# Side-chain replacements in a nanobody against the ribonuclease P protein

The target was the protein component of ribonuclease P from Brevibacillus borstelensis.

Target sequence: MHRSHRLRKNEQFQEVFQKGNSAANKQFVLYSAKQEGQAAFRAGISVSKKIGNAVIRNRVKRLIREALSRLESKIPSGLDLIIIARPGVEAMSLDAIEQSLVHVMKRAKVIRQVPVQNHKRG

Starting nanobody, numbered sequentially along the chain: QVQLQESGGGLVQAGGSLRLSCAASGQLYSILSLGWFRQAPGKEREFVALIDTVFDSTYYADSVQGRFTISRDNAETTVYLQMNSLKPEDTAVYYCAAGERMFERSQSAYVYWGQGTQVTVSS

This is the structural model for those sequences.
Amino acid sequence: MHRSHRLRKNEQFQEVFQKGNSAANKQFVLYSAKQEGQAAFRAGISVSKKIGNAVIRNRVKRLIREALSRLESKIPSGLDLIIIARPGVEAMSLDAIEQSLVHVMKRAKVIRQVPVQNHKRG
Amino acid sequence: QVQLQESGGGLVQAGGSLRLSCAASGQLYSILSLGWFRQAPGKEREFVALIDTVFDSTYYADSVQGRFTISRDNAETTVYLQMNSLKPEDTAVYYCAAGERMFERSQSAYVYWGQGTQVTVSS
Repeated sequence: MHRSHRLRKNEQFQEVFQKGNSAANKQFVLYSAKQEGQAAFRAGISVSKKIGNAVIRNRVKRLIREALSRLESKIPSGLDLIIIARPGVEAMSLDAIEQSLVHVMKRAKVIRQVPVQNHKRG
Repeated sequence: QVQLQESGGGLVQAGGSLRLSCAASGQLYSILSLGWFRQAPGKEREFVALIDTVFDSTYYADSVQGRFTISRDNAETTVYLQMNSLKPEDTAVYYCAAGERMFERSQSAYVYWGQGTQVTVSS
């Protein structure tokens, strides 16, 4: 995940927790808050210590960042996100992580609708 | 749907201890905060303690800091409130509550509530 898409300051995390909306599924908690502007989305990733040791948690973070890179075009600008991984994620493939992130992002209403190809004349 | 059931209330002498339990059942993945609130006669319901369900971070009201401890069992279906050094001012109905946001101390953020258990601390 590109550096421009990372939340980097404790102040940014606190703002998202205080002002943001939350959604959850079995694998993730997602907080989302609007930025003051329309810059590219930023995401912070937190991994529960219940998932495993630092090696396991860092692998989980890397897989989540990779999944977010795949989803970049589907995430609206002007959003700050916090993604919290829950126990069980450590056993998931990258594709499964991506699918679960899409699921929770749909619940949070923070994923762009894919434009429908016009199959009929208007 | 989430159901919460408190137990463990009762009568105890000042300086004594009591342990409250709250059994949670249902669709628990949506629950991000578990908390205890209390209401004394003639007073508003007030926050006592919470634990978040992701990191197990705990927070306490100033009035109970150092005396009360919130925890969860290994199966993560029961939350406890260990109450030590009890005072008559701790007399109240104690409620278990569950919320769908992390780190929430406000009762308005809690969606599910137990029926309450009476704690009475005699002098």

All structures and effects on binding described here were computed, and none was measured.

## 1. Mutant V54Y

The binder's Val54, in CDR2, made a backbone hydrogen bond to the target's Ser48. With V54Y, the predicted bond with the target was far weaker than in the starting design. The mutant could not be placed reliably, so its contacts were unknown, but tyrosine may have been too bulky where the backbone approached the target so closely. Valine stayed.

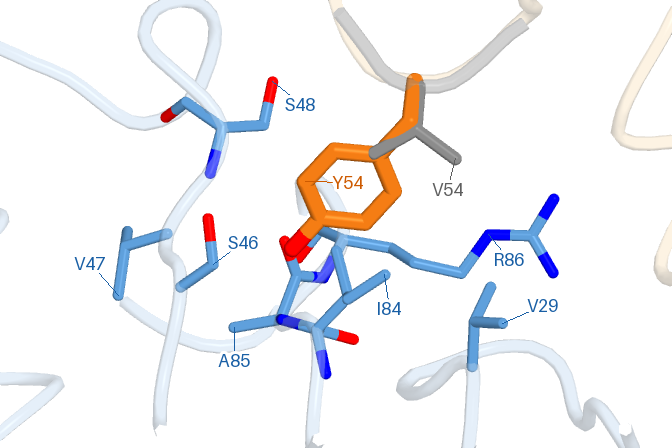
V54Y laid onto the starting pose near target Ser46, Ser48 and Ile84, with the old side chain gray, the new one orange and target residues blue. Dashes in these pictures mark polar contacts in a single prediction; the text follows the consensus of the predictions, so the two can differ.

## 2. Mutant F55Y

The binder's Phe55, also in CDR2, rested against the target's Ser48 and Ile84. Introduced into the binder, F55Y improved the predicted affinity, and this mutant became the working design. Tyr55 gave up the Ser48 contact but stayed against Ile84 and formed a hydrogen bond to the target's Ser46. An aromatic ring tipped with a hydroxyl probably suited this mixed nonpolar and polar patch.

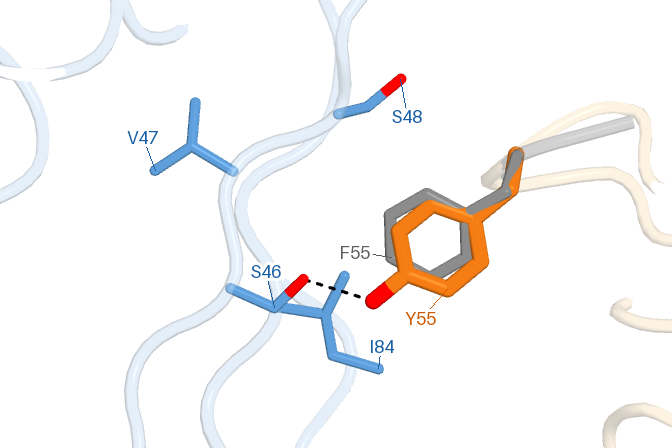
F55Y beside target Ser46, Val47, Ser48 and Ile84.

## 3. Mutant S57D

The binder's Ser57, in CDR2, had no lasting contact with the target. With S57D, the computed affinity stayed about where it was, and serine was retained. Aspartate made no lasting contact either, so its charge apparently found no partner, even on a target rich in lysine and arginine.

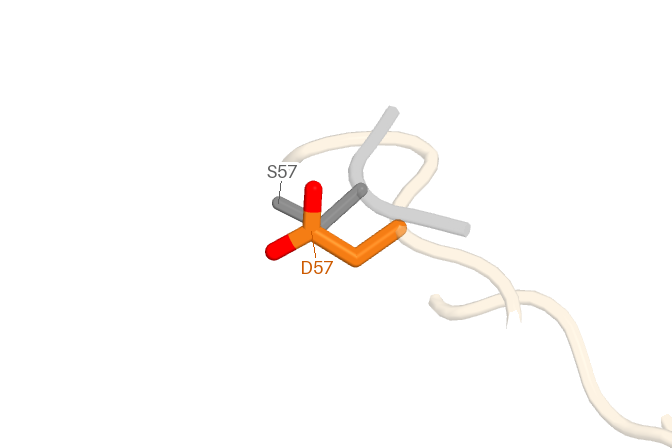
S57D, with no target residue near enough to be drawn.

## 4. Mutant F103Y

The binder's Phe103, in CDR3, lay against Phe17 on a target helix. The predicted verdict on F103Y was detrimental, so phenylalanine stayed. Tyrosine still touched Phe17, and the contacts alone did not explain the decline. Its hydroxyl gained no hydrogen bond to the target and may have been a liability beside a nonpolar ring.

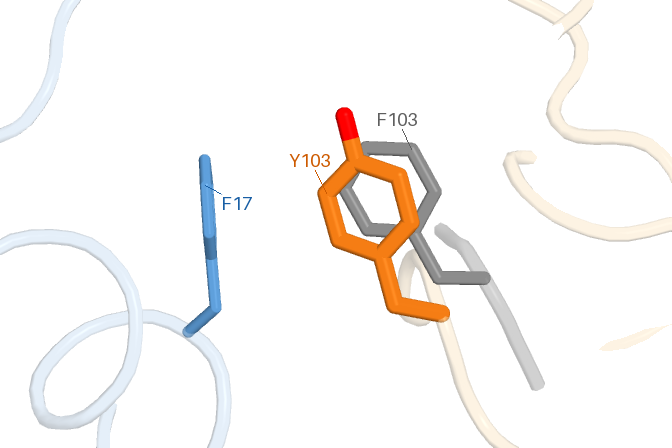
F103Y beside target Phe17.

## 5. Mutant R101Q

The binder's Arg101, in CDR3, hydrogen-bonded to the backbone of the target's Phe17 and Gly20. The R101Q mutant's predicted engagement with the target faded, and it was set aside. Glutamine lost those bonds and made one to the target's Tyr31 instead. Being shorter and neutral, it probably could not match arginine as a donor to backbone carbonyls at the end of a helix.

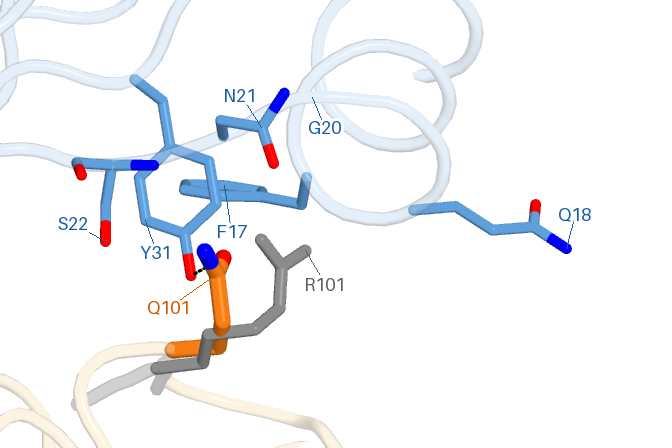
R101Q among target Phe17, Gln18, Gly20 and Tyr31.

## 6. Mutant Y55V

In the working design, Tyr55 bonded to the target's Ser46 and leaned on Ile84. Y55V was predicted to make a far worse binder, so tyrosine remained. Valine lost both interactions and touched only the target's Ser48. As both phenylalanine and tyrosine had reached Ile84, the site appeared to need a large ring, with the hydroxyl an added benefit.

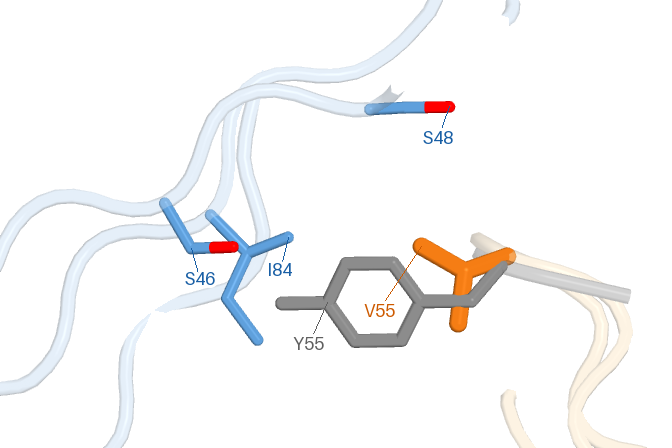
Y55V beside target Ser46, Ser48 and Ile84.

## 7. Mutant R101I

This replacement put isoleucine in place of the binder's Arg101, the donor to the target backbone at Phe17 and Gly20. In the R101I mutant, the modelled association was far weaker than in the working design, and arginine was kept. No dependable binding arrangement emerged. Isoleucine's side chain cannot form hydrogen bonds, which may explain why it cost more than glutamine had.

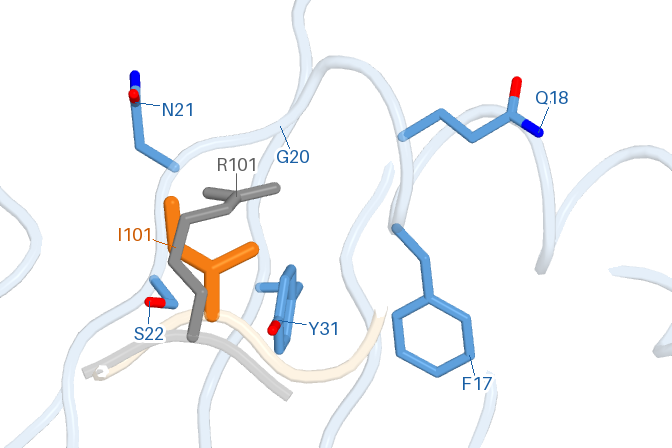
R101I near target Phe17, Gln18, Gly20 and Tyr31.

## 8. Mutant F103I

Here isoleucine replaced the binder's Phe103, the ring adjoining the target's Phe17. Once introduced, F103I compromised the predicted affinity and was not carried forward. Ile103 held no consistent contact with the target. Hydrophobicity alone seemed insufficient, presumably because a short, branched side chain lacked the reach and flat face of a ring.

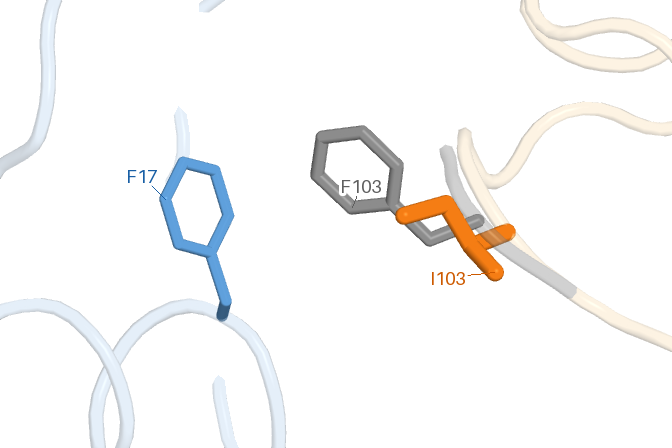
F103I near target Phe17.

## 9. Mutant L32V

The binder's Leu32, in CDR1, sat against Val29 on a target strand. With L32V, the predicted affinity fell, and leucine stayed. Valine still touched Val29, so no lost partner accounted for the result. Being a carbon shorter, it may have filled the space less snugly.

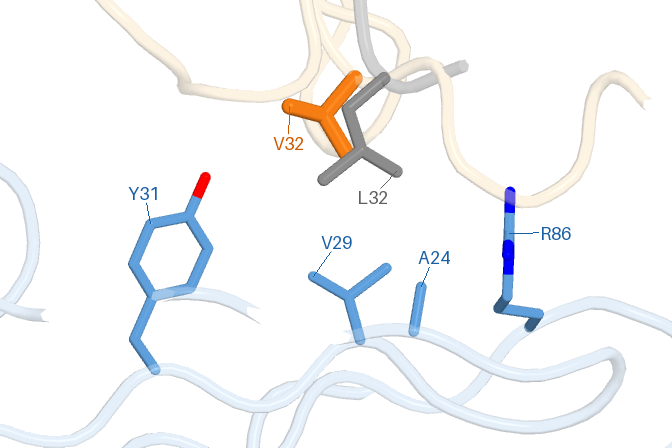
L32V near target Ala24, Val29, Tyr31 and Arg86.

## 10. Mutant F103N

This mutant exchanged the binder's Phe103, partner of the target's Phe17, for asparagine. The computed verdict on F103N was unfavorable, and the working design was unchanged. Like isoleucine, asparagine failed to keep hold of the target. A small polar amide probably offered too little surface to cover Phe17.

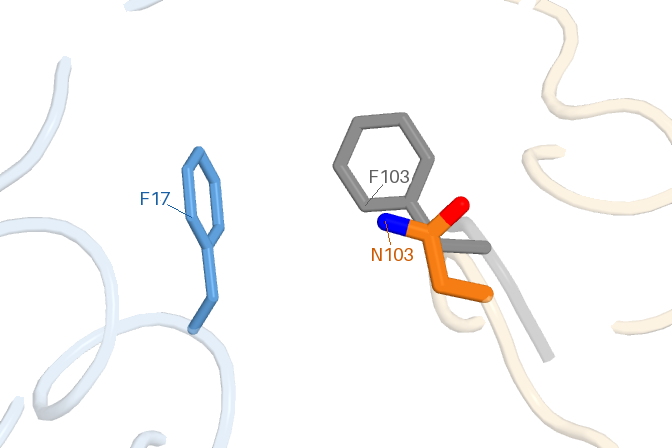
F103N near target Phe17.

## 11. Mutant E100K

The binder's Glu100, in CDR3, made a backbone hydrogen bond to the target's Ser22. The E100K mutant's predicted engagement intensified, and it became the working design, carrying F55Y along. Lysine kept the same backbone bond and added no contact, leaving the gain unexplained. Simple charge attraction was an unlikely cause, since the target was itself strongly basic.

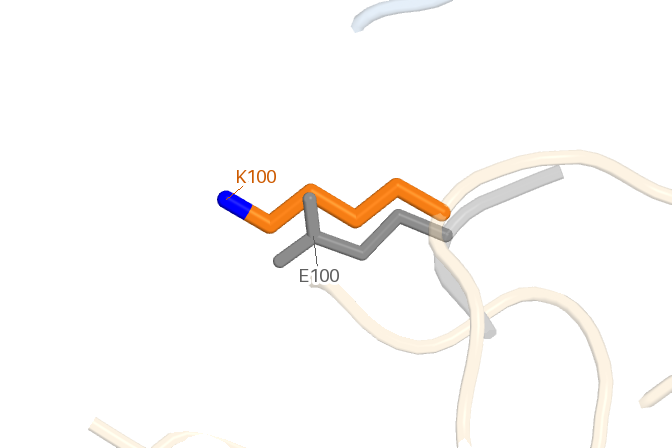
E100K, with no target residue close enough to be drawn.

## 12. Mutant Y29L

The binder's Tyr29, in CDR1, nestled against the target's Ala24, Asn25, Lys26 and Arg107. It also hydrogen-bonded to Arg107 and, through the backbone, to the target's Arg86. Y29L gave a far poorer predicted binder and was dropped. Leucine kept only the Lys26 contact and the backbone bond, and a salt bridge from the binder's framework Glu76 to the target's Lys50 also disappeared. Leucine probably could not replace a broad ring that both covered this patch and bonded to Arg107.

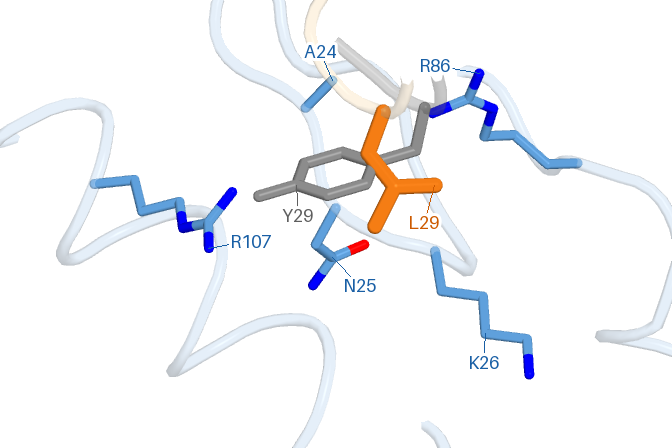
Y29L among target Ala24, Asn25, Lys26, Arg86 and Arg107.

## 13. Mutant D56G

The binder's Asp56, in CDR2, formed a salt bridge with the target's Lys50. In the D56G mutant, the predicted bond was about as strong as in the working design, which kept its aspartate. Glycine made no persistent contact, and the hydrogen bond from the binder's Tyr29 to the target's Arg107 was lost too. Neither interaction seemed essential, perhaps because water competes well for exposed polar groups.

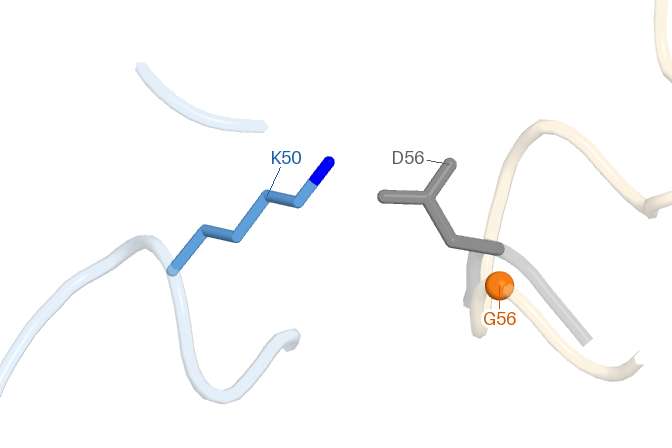
D56G near target Lys50.

## 14. Mutant Y29A

Alanine replaced the binder's Tyr29, which had spanned the target's Ala24 to Lys26 and bonded to Arg86 and Arg107. In the binder, Y29A reduced the computed affinity, so tyrosine was retained. Alanine preserved the same contacts as leucine had, while the binder's Val54 lost a contact with the target's Ile84. Given the D56G result, the ring's packing probably mattered more than the Arg107 hydrogen bond. The contacts did not establish why alanine cost less than leucine.

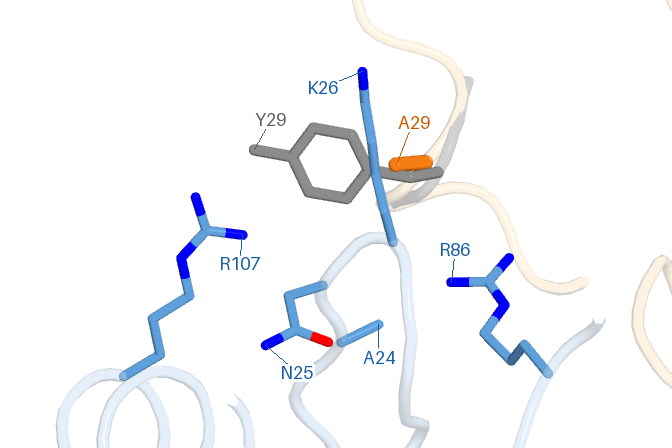
Y29A among target Ala24, Asn25, Lys26, Arg86 and Arg107.

## 15. Mutant F103W

Tryptophan took the place of the binder's Phe103, against the target's Phe17. With F103W, the predicted affinity rose, and the mutant became the working design. Trp103 stayed on Phe17, while the binder's neighboring Met102 gained contact with Phe17 and lost it with the target's Ile84. The larger ring and the shifted methionine may together have covered Phe17 more fully.

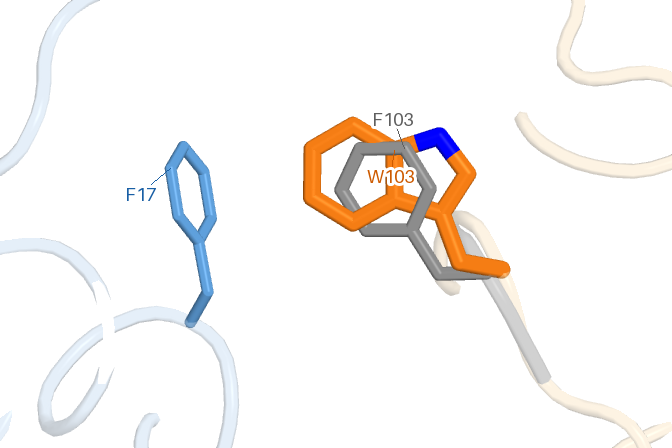
F103W beside target Phe17.

## The resulting design

The best design combined F55Y, E100K and F103W. It was predicted to bind far better than the starting nanobody, although confidence in its modelled interface was only moderate.

Final sequence: QVQLQESGGGLVQAGGSLRLSCAASGQLYSILSLGWFRQAPGKEREFVALIDTVYDSTYYADSVQGRFTISRDNAETTVYLQMNSLKPEDTAVYYCAAGKRMWERSQSAYVYWGQGTQVTVSS

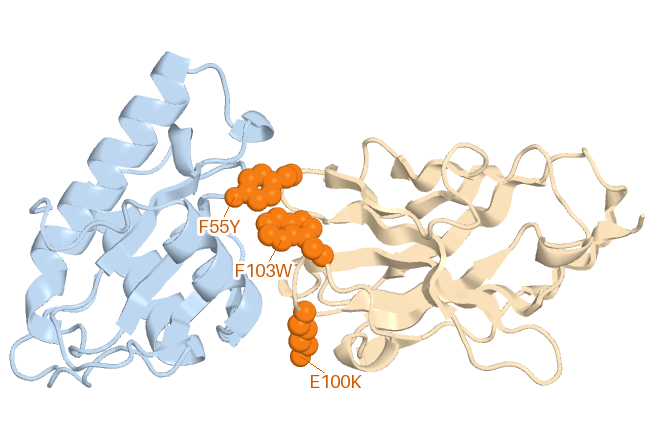
The final complex, with the target pale blue, the binder pale orange and the side chains changed from the start shown as orange spheres.

## What the predictions favored for this target

Aromatic residues at binder positions 29, 55 and 103, together with Arg101, appeared to carry the interface. The predictions favored tyrosine at 29, against the target's Asn25, Lys26 and Arg107, and tyrosine at 55, reaching both Ile84 and Ser46. At 103, facing the target's Phe17, tryptophan led phenylalanine, and tyrosine, isoleucine and asparagine all trailed. Arginine at 101 was preferred for bonding to the target backbone around Phe17 and Gly20.

Leucine was favored over valine at binder position 32, and lysine over glutamate at 100, the latter for no evident reason. The binder's Met102 contacted the target's Tyr31 and Phe17 but was never varied. Acidic side chains at 56 and 57 offered little predicted benefit. The changes to avoid were tyrosine at 54, loss of any of the key aromatic rings, and a shorter, uncharged residue at 101.